The starting design was a 64-residue minibinder whose two helices lay against a cellulose binding domain-containing protein from Streptomyces.

Target sequence: MLFDGDYNEKPAYDAVLSALGGAGDPGDPGDPGDGASCTATYTRTADWSSGYNGQVTITAGAEPISSWTATVTLPAQQSVSSLWNGTPTWSGNVMTVRPSWNGTLAAGASTSFGFTAAKNGSDAAPAVGSCTAS

Starting binder sequence: GSSDSEEIEREFLRALEELKQDYERENKRRVAAGEDGALAEAKREFIKEQRKLVADYEAKKAAS

In silico complex, binder last:
């Protein structure tokens, strides 16, 4: 078997585009200019006794986006030693991450940023807070 | 000892950092060259390389 999971054949982003952009429909006026949206999901891509690499996948919603902002809360004992494909700013144990080169996404498309964290005695997963698109 | 273990981990973290820097540089190049179609495979390869570095590190730790 050459596939590795249940989700390899479902490119959901095309379906959203066709459902919302039909000809002759002026669109939903309840979405005032902020139709751009994103979701952020976390996975741990590598793990060792003292640390791990995490990845946050940013997926554009029904509209293309030119930028995204994601928040991630680290367990209080953990620290991030490096981050790539994004630019972090910190407030305590919360990082706000913006794109470095990867801010533009077609509707339904995905990108990611990643980081290395030191566990410092905590193996808890970080929490993704929000994803905001423009 | 613990000094050897600290050196093994430092070398590992250095190798991870170099891998990340190369990956980010290549992604910027691919986007600038219009090669957006190669980004998904590059990410899979990068994750595979991360995991290989972890396995090599774990093997060195077990041998020390």
């Amino acid at each position: 078997m050459l596939f590795d999971g249940d989700y390899n054949e479902k490119p959901a982003y095309d379906a959203v585009l066709s459902a919302l952009g039909g000809a002759g429909d002026p669109g939903d006026p309840g979405d005032p200019g902020d139709g751009a949206s994103c979701t952020a999901t976390y996975t741990r891509t590598a793990d060792w006794s003292s640390g791990y690499n995490g990845q946050v996948t940013i997926t554009a919603g029904a509209e293309p986006i030119s930028s995204w902002t994601a928040t991630v809360t680290l367990p209080a004992q953990q620290s991030v030693s490096s981050l790539w494909n994004g630019t972090p700013t910190w407030s305590g144990n919360v990082m706000t991450v913006r794109p470095s080169w990867n801010g533009t996404l077609a509707a339904g498309a995905s990108t990611s940023f990643g980081f290395t964290a030191a566990k410092n005695g905590s193996d808890a997963a970080p929490a993704v807070g929000s994803c905001t698109a423009s | 000892g613990s000094s050897d273990s600290e050196e093994i981990e430092r070398e590992f973290l250095r190798a991870l950092e170099e891998l990340k820097q190369d990956y980010e540089r290549e992604n910027k190049r691919r986007v600038a060259a219009g090669e957006d179609g190669a980004l998904a495979e590059a990410k899979r390869e990068f994750i595979k390389e991360q995991r290989k570095l972890v396995a090599d590190y774990e093997a060195k730790k077990a041998a020390s």

The site comprised strands and loops bearing three tryptophans. Target Trp48 was contacted by binder Phe12, Leu16, Val54 and Tyr57, target Trp84 by binder Lys20, Tyr23, Glu24 and Phe46, and target Trp101 by binder Asn27, Lys28 and Val31. Hydrogen bonds from both helices surrounded this packing.

All structures and effects described here were computed, and none was measured by experiment. Each design was compared with its parent, the best design up to that point. Substituted positions always belong to the binder.

## Design 1: positions 9 and 51

Changing glutamate 9 to asparagine and arginine 51 to alanine was predicted to be severely damaging. In the parent, Glu9 on the first helix hydrogen-bonded to target Ser50, and Arg51 on the second to the backbone of target Thr45. Asparagine is shorter than glutamate and alanine has no polar side chain, so both bonds may have been lost, but no reliable pose emerged to show this.

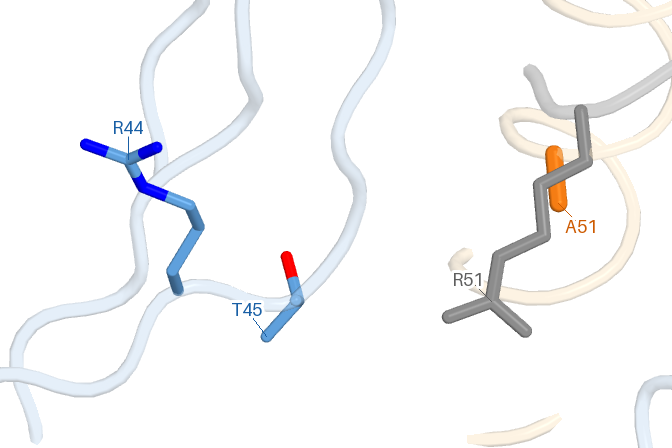
Arginine 51 to alanine near target Arg44 and Thr45, with the old side chain in gray, the new in orange and target residues in blue. These views use one predicted model apiece and draw its polar contacts as dashes; the text follows the consensus of the predictions, so the two can differ.

## Design 2: position 51

With arginine 51 changed to leucine, the design ranked about level with the parent. Leu51 gave up the bond to the target Thr45 backbone and packed against target Ala46, while binder Gln50 also lost its bond to Thr45. Nonpolar contact apparently compensated for the polar losses. The substitution was not kept.

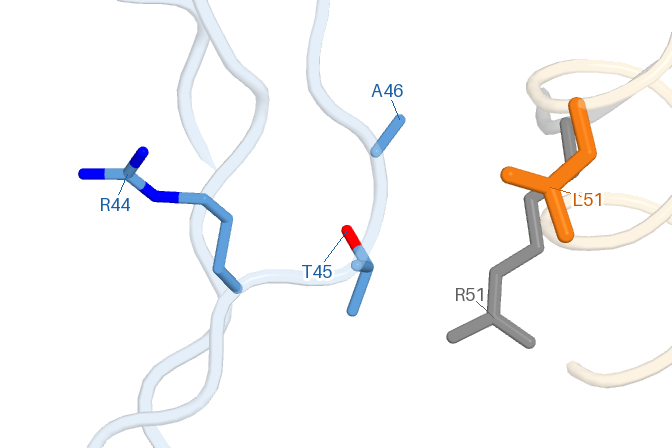
Arginine 51 to leucine beside target Arg44, Thr45 and Ala46.

## Design 3: positions 12 and 27

The combination of phenylalanine 12 to isoleucine and asparagine 27 to methionine ranked worse. Phe12 had packed against target Trp48, and Asn27 against target Trp101. Isoleucine lacks the broad aromatic face that suits a tryptophan, and methionine replaces a compact amide with a longer nonpolar chain. The pose was uncertain, and either change could have been responsible.

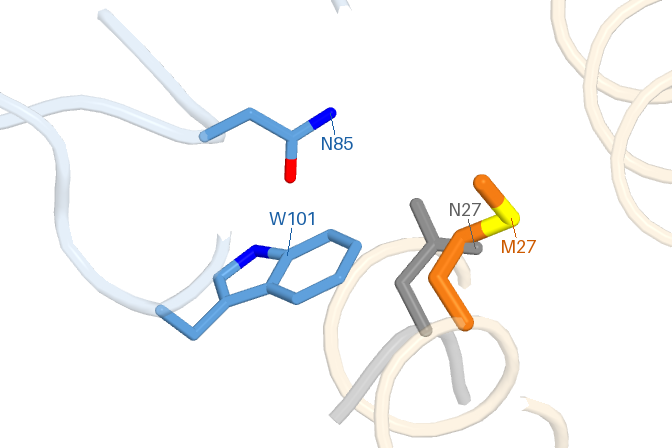
Asparagine 27 to methionine near target Asn85 and Trp101.

## Design 4: positions 24 and 46

Substitution of glutamate 24 to arginine and phenylalanine 46 to leucine was predicted to destabilize the complex greatly. Glu24 had packed against target Trp84 and Asn85 while hydrogen-bonding to the Asn85 backbone and to Ser100. Arginine reverses the charge and donates hydrogen bonds where glutamate accepts them. Leucine also removed the ring that Phe46 had placed against Trp84. The new contacts could not be modelled dependably.

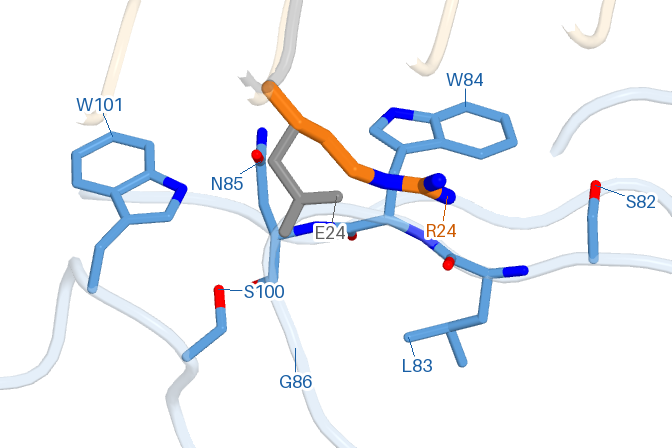
Glutamate 24 to arginine, overlaid on the parent's pose, near target Trp84, Asn85 and Ser100.

## Design 5: positions 16 and 20

Leucine 16 to phenylalanine, together with lysine 20 to leucine, was computed to be unfavorable. In the parent, Leu16 rested on target Trp48, while Lys20 lay against target Trp84 and hydrogen-bonded to Ser82 and Thr116. Leucine cannot form those side-chain bonds, and the larger residue at 16 may have crowded the interface. With the binder's placement unresolved, both explanations remained tentative.

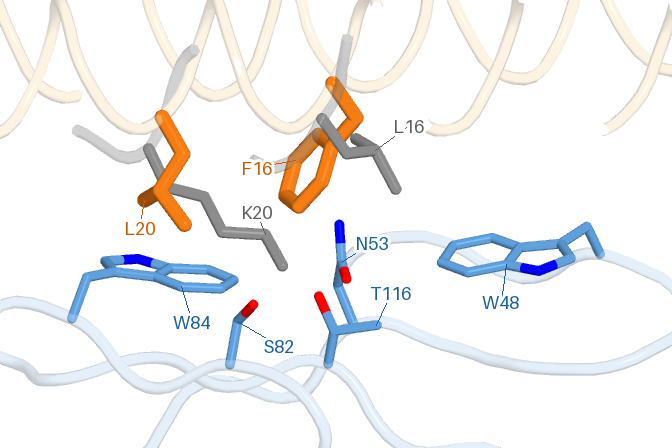
Lysine 20 to leucine and leucine 16 to phenylalanine among target Trp48, Ser82, Trp84 and Thr116.

## Design 6: positions 12 and 20

A design carrying phenylalanine 12 to aspartate and lysine 20 to phenylalanine ranked far below the parent. Aspartate put a small, charged group where a ring had covered target Trp48, and burying such a charge is usually costly. Phe20, meanwhile, had no polar tip for target Ser82 and Thr116. No trustworthy pose was obtained, and the effects could not be separated.

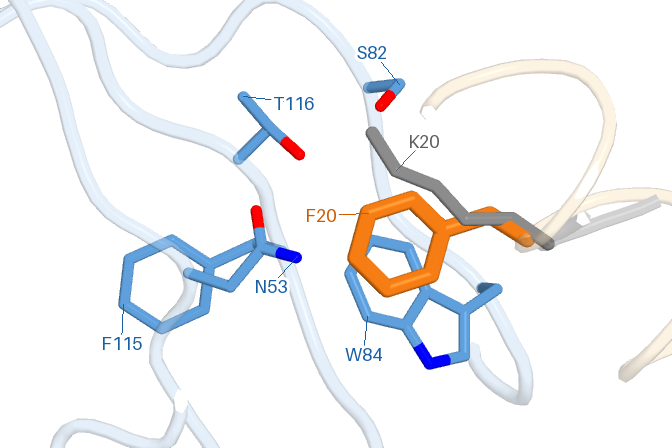
Lysine 20 to phenylalanine, overlaid on the parent's pose, near target Ser82, Trp84 and Thr116.

## Design 7: positions 24 and 58

Changing glutamate 24 to leucine and glutamate 58 to proline was computed to be highly unfavorable. Leucine could not reproduce the bonds from Glu24 to target Asn85 and Ser100. Glu58 had only grazed target Trp48 and Ser49, but proline lacks a backbone amide hydrogen and may have distorted the second helix. The modelled arrangement was too uncertain to distinguish these causes.

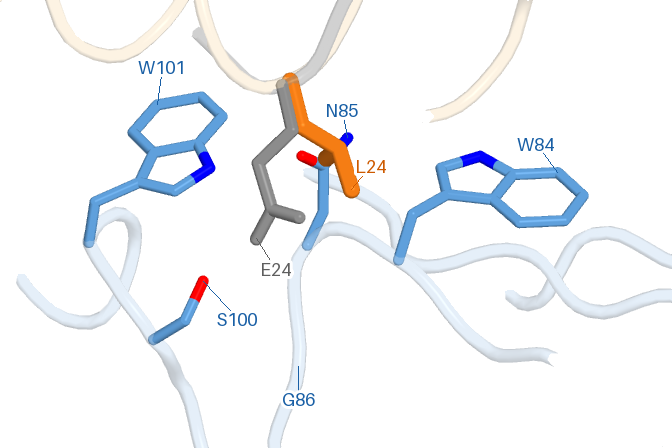
Glutamate 24 to leucine, overlaid on the parent's pose, beside target Trp84, Asn85 and Ser100.

## Design 8: position 9

On its own, glutamate 9 to valine was predicted to be damaging. Valine cannot accept the hydrogen bond that Glu9 made with target Ser50, and it favors helices less. Although the variant had no well-defined pose, the result suggested that this position needed a long, polar side chain, which also fitted design 1.

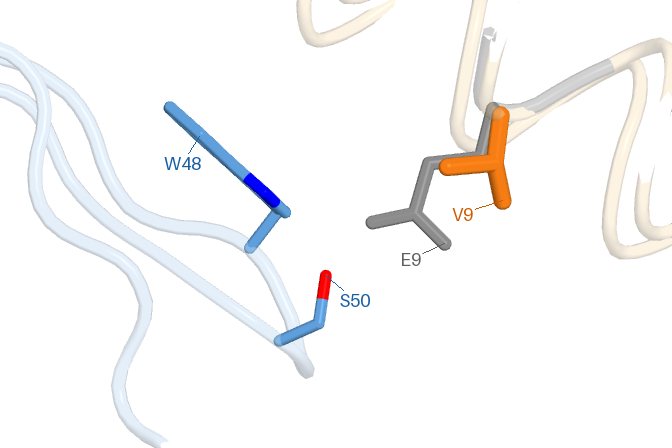
Glutamate 9 to valine, overlaid on the parent's pose, near target Trp48 and Ser50.

## Design 9: position 24

The single substitution glutamate 24 to lysine ranked worse than the parent. Lysine retained a long chain capable of packing on target Trp84, but had no acceptor for the Asn85 backbone or Ser100. Its actual contacts were unresolved. Taken with the arginine and leucine variants, this pointed to the carboxylate as the useful feature.

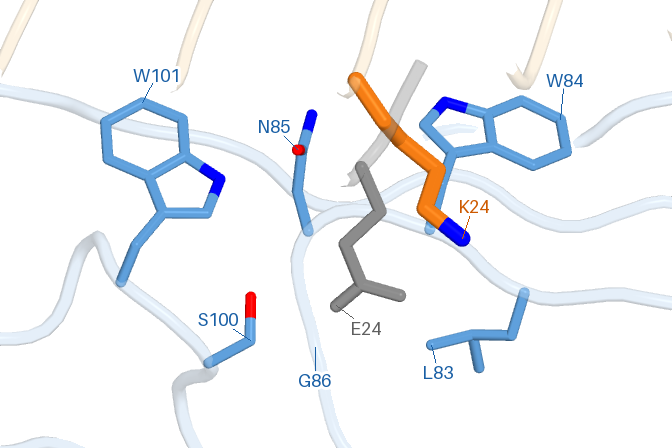
Glutamate 24 to lysine near target Trp84, Asn85, Ser100 and Trp101.

## Design 10: positions 16 and 47

Leucine 16 to proline, paired with isoleucine 47 to leucine, was predicted to destabilize the complex severely. Leu16 had contacted target Trp48, and Ile47 target Thr45. A proline in the middle of the first helix seemed a likelier cause than an exchange between similar hydrophobic residues, although neither was tested alone and the binder could not be placed with certainty.

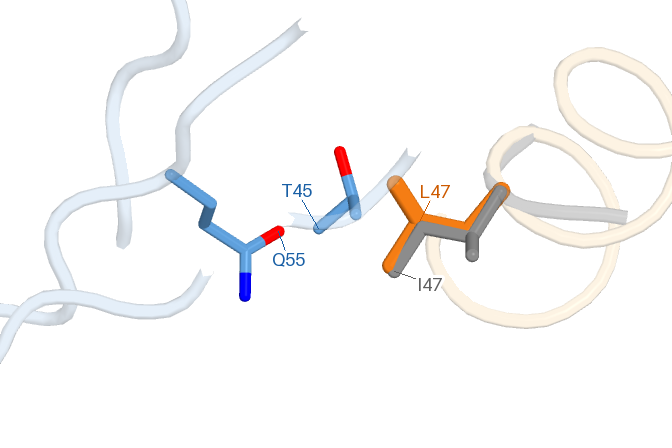
Isoleucine 47 to leucine, overlaid on the parent's pose, beside target Thr45 and Gln55.

## Design 11: positions 23 and 58

Tyrosine 23 to phenylalanine and glutamate 58 to leucine were together predicted to be tolerated, with little change in rank. Phe23 packed against target Trp84 as tyrosine had, suggesting that the hydroxyl was dispensable. Leu58 remained at the margin, just brushing target Trp48. The starting design stayed the parent.

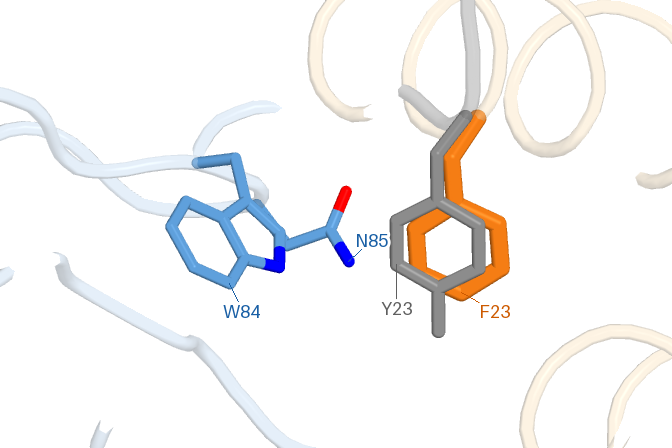
Tyrosine 23 to phenylalanine beside target Trp84 and Asn85.

## Design 12: positions 20 and 46

Changing lysine 20 to tyrosine and phenylalanine 46 to glutamine was predicted to be advantageous. Tyr20 still packed against target Trp84 but exchanged the bonds to Ser82 and Thr116 for one to Asn53. Gln46 scarcely reached Trp84. Binder Tyr23 also lost its packing there, and binder Gln50 lost its contacts with Asn53.

Removing one ring may have made room for another beside Trp84, but neither substitution could be credited separately. Both were carried forward in the new parent.

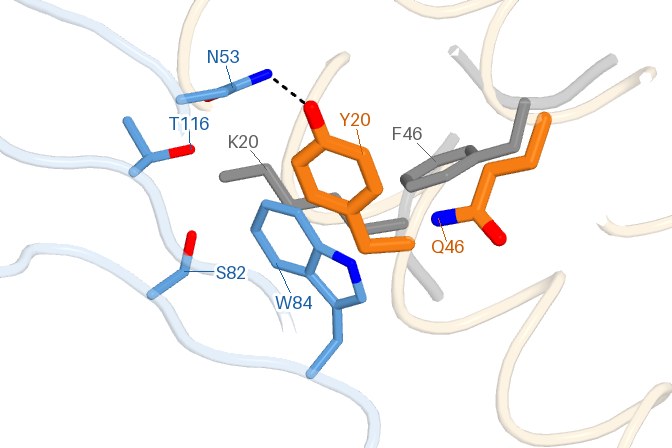
Lysine 20 to tyrosine and phenylalanine 46 to glutamine around target Asn53, Ser82, Trp84 and Thr116.

## Design 13: position 13

Leucine 13 to valine ranked far better than the parent. Leu13 had been only marginally in contact with target Trp48 and Thr116, whereas Val13 packed against Trp48 in a shifted pose. Binder Glu9 gained packing on Trp48 and a hydrogen bond to target Ser49, and binder Glu17 bonded to target Ser82. In exchange, binder Glu24 lost its packing on Trp101, and Val54 on Trp48.

The shorter side chain probably allowed the first helix to settle differently against the target. This design became the parent.

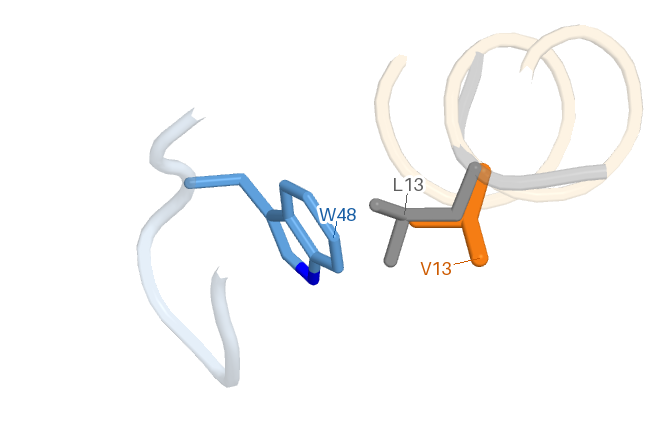
Leucine 13 to valine beside target Trp48, with the old binder overlaid on the new pose.

## Design 14: positions 20 and 43

Tyrosine 20 to glycine, combined with lysine 43 to glutamate, was predicted to stabilize the complex greatly. Tyr20 had bonded to target Asn53 and packed on it and Trp84, whereas glycine hardly met Trp84. Lys43 had only skimmed target Trp101 and Ser110, but Glu43 hydrogen-bonded to target Ser112.

The pose shifted again. Binder Tyr23 returned to Trp84, Glu17 packed on Ser82 and Glu24 on Asn85, while Glu9 and Val13 lost their packing on Trp48 and Glu9 its bond to Ser49. Glycine usually weakens a helix, but here the space it left may have let neighboring side chains approach the target. The new bond from Glu43 may also have contributed. Both substitutions passed into the next parent.

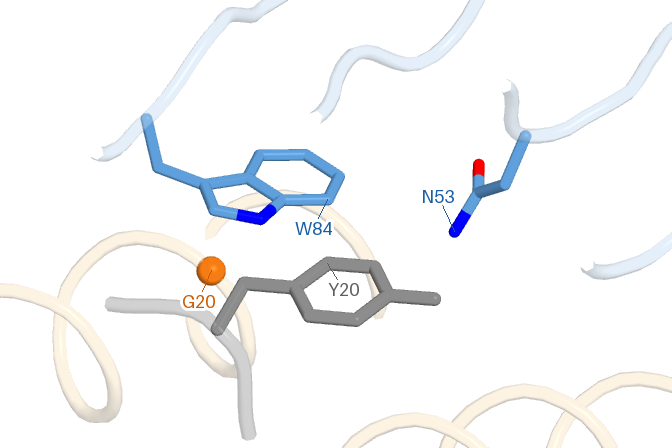
Tyrosine 20 to glycine near target Asn53 and Trp84.

## Design 15: position 45

Glutamate 45 to arginine was computed to be strongly unfavorable. Neither side chain made a lasting contact with the target, so direct interactions did not explain the result. The pose nevertheless moved. Binder Glu9 and Val13 regained the contacts lost in design 14, but Tyr23 left target Trp84, Glu24 lost its packing on Trp101, and Glu43 lost its bond to Ser112. The charge reversal may have acted indirectly, through the binder's own structure. Glu45 was retained.

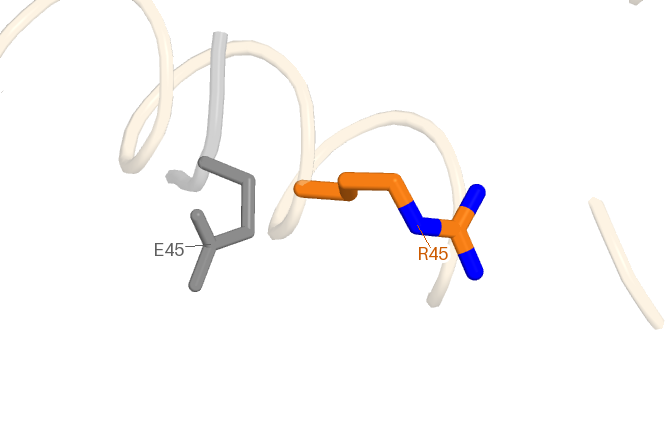
Glutamate 45 to arginine, with no target residue close enough to be drawn.

## Design 16: positions 13 and 16

With valine 13 changed to leucine and leucine 16 to phenylalanine, the design ranked much worse. Like valine in this parent, Leu13 made only glancing contact with the target. Phe16 packed against target Asn53 and Trp84, whereas leucine had packed on Trp48. Binder Tyr23 lost its contact with Trp84, and binder Ile47 and Gln50 lost theirs with target Thr45. The ring may have displaced these groups, although the reversal at position 13 could also have been costly. Neither change was kept.

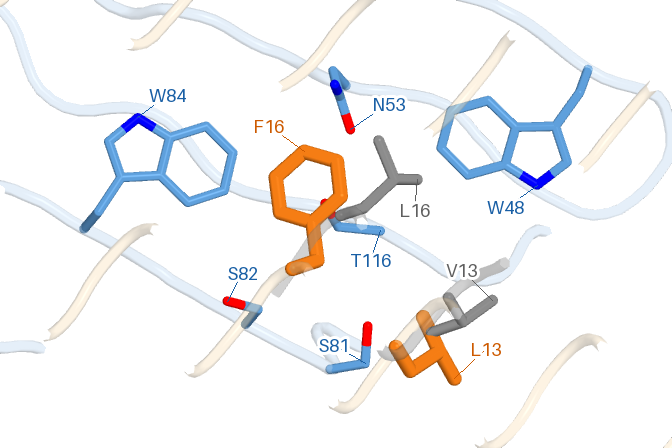
Leucine 16 to phenylalanine and valine 13 to leucine among target Trp48, Asn53, Ser81 and Trp84.

## Design 17: position 46

Glutamine 46 to histidine was predicted to be neutral. Both side chains lay at the fringe of target Trp84, so the imidazole ring apparently added nothing useful. Gln46 was retained.

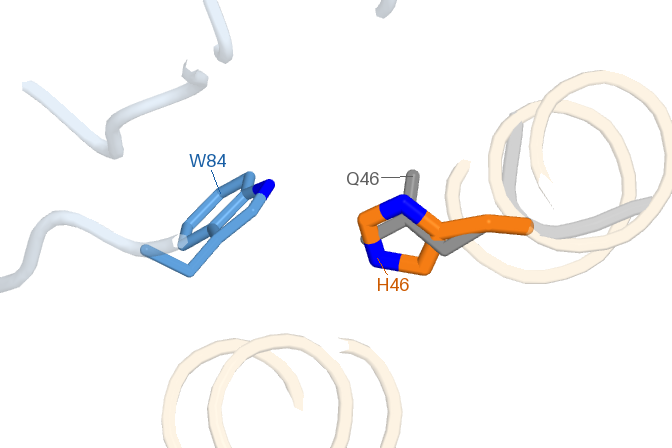
Glutamine 46 to histidine near target Trp84.

## The final design and the target's preferences

Design 14 was the best overall and ranked far above the start, with a confidently predicted interface. It differed from the start by leucine 13 to valine, lysine 20 to glycine, lysine 43 to glutamate and phenylalanine 46 to glutamine.

Final binder sequence: GSSDSEEIEREFVRALEELGQDYERENKRRVAAGEDGALAEAEREQIKEQRKLVADYEAKKAAS

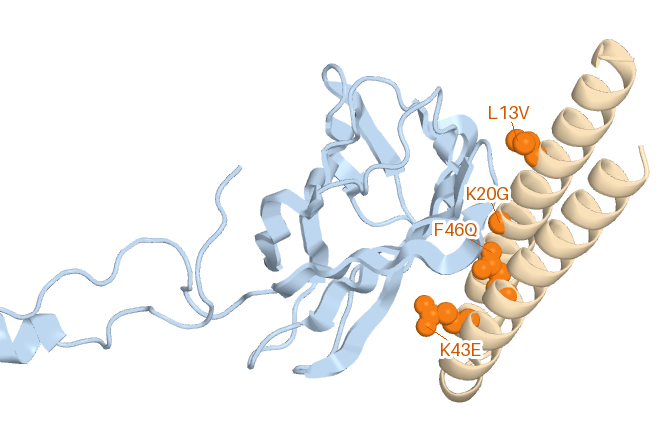
The whole final complex, with the target in pale blue, the binder in pale orange and side chains that differ from the start as orange spheres.

The predictions favored a binder that covered all three target tryptophans. Trp48 was met by hydrophobic Phe12, Leu16, Val54 and Tyr57. Trp84 was met by Glu24 and an aromatic ring at 23, where phenylalanine had also served in an earlier parent. Trp101 lay against Glu24, Asn27, Lys28, Val31 and Leu39.

Around this packing, the favored polar groups were glutamates at 9 for target Ser50, at 24 for the Asn85 backbone and Ser100, and at 43 for Ser112. Binder Gln50 bonded to target Thr45 and Asn53, and Lys61 to Ser49, while Ile47 and Arg51 also engaged Thr45. Position 51 had tolerated leucine, and 46 took glutamine or histidine. Small residues were favored at 13 and 20, although the evidence for glycine was shared with Glu43.

The predictions argued against replacing Glu9 or Glu24 and against arginine at 45. Less directly, since these were tested only in pairs, they disfavored removing the ring at 12, enlarging Leu16 and placing proline in either helix.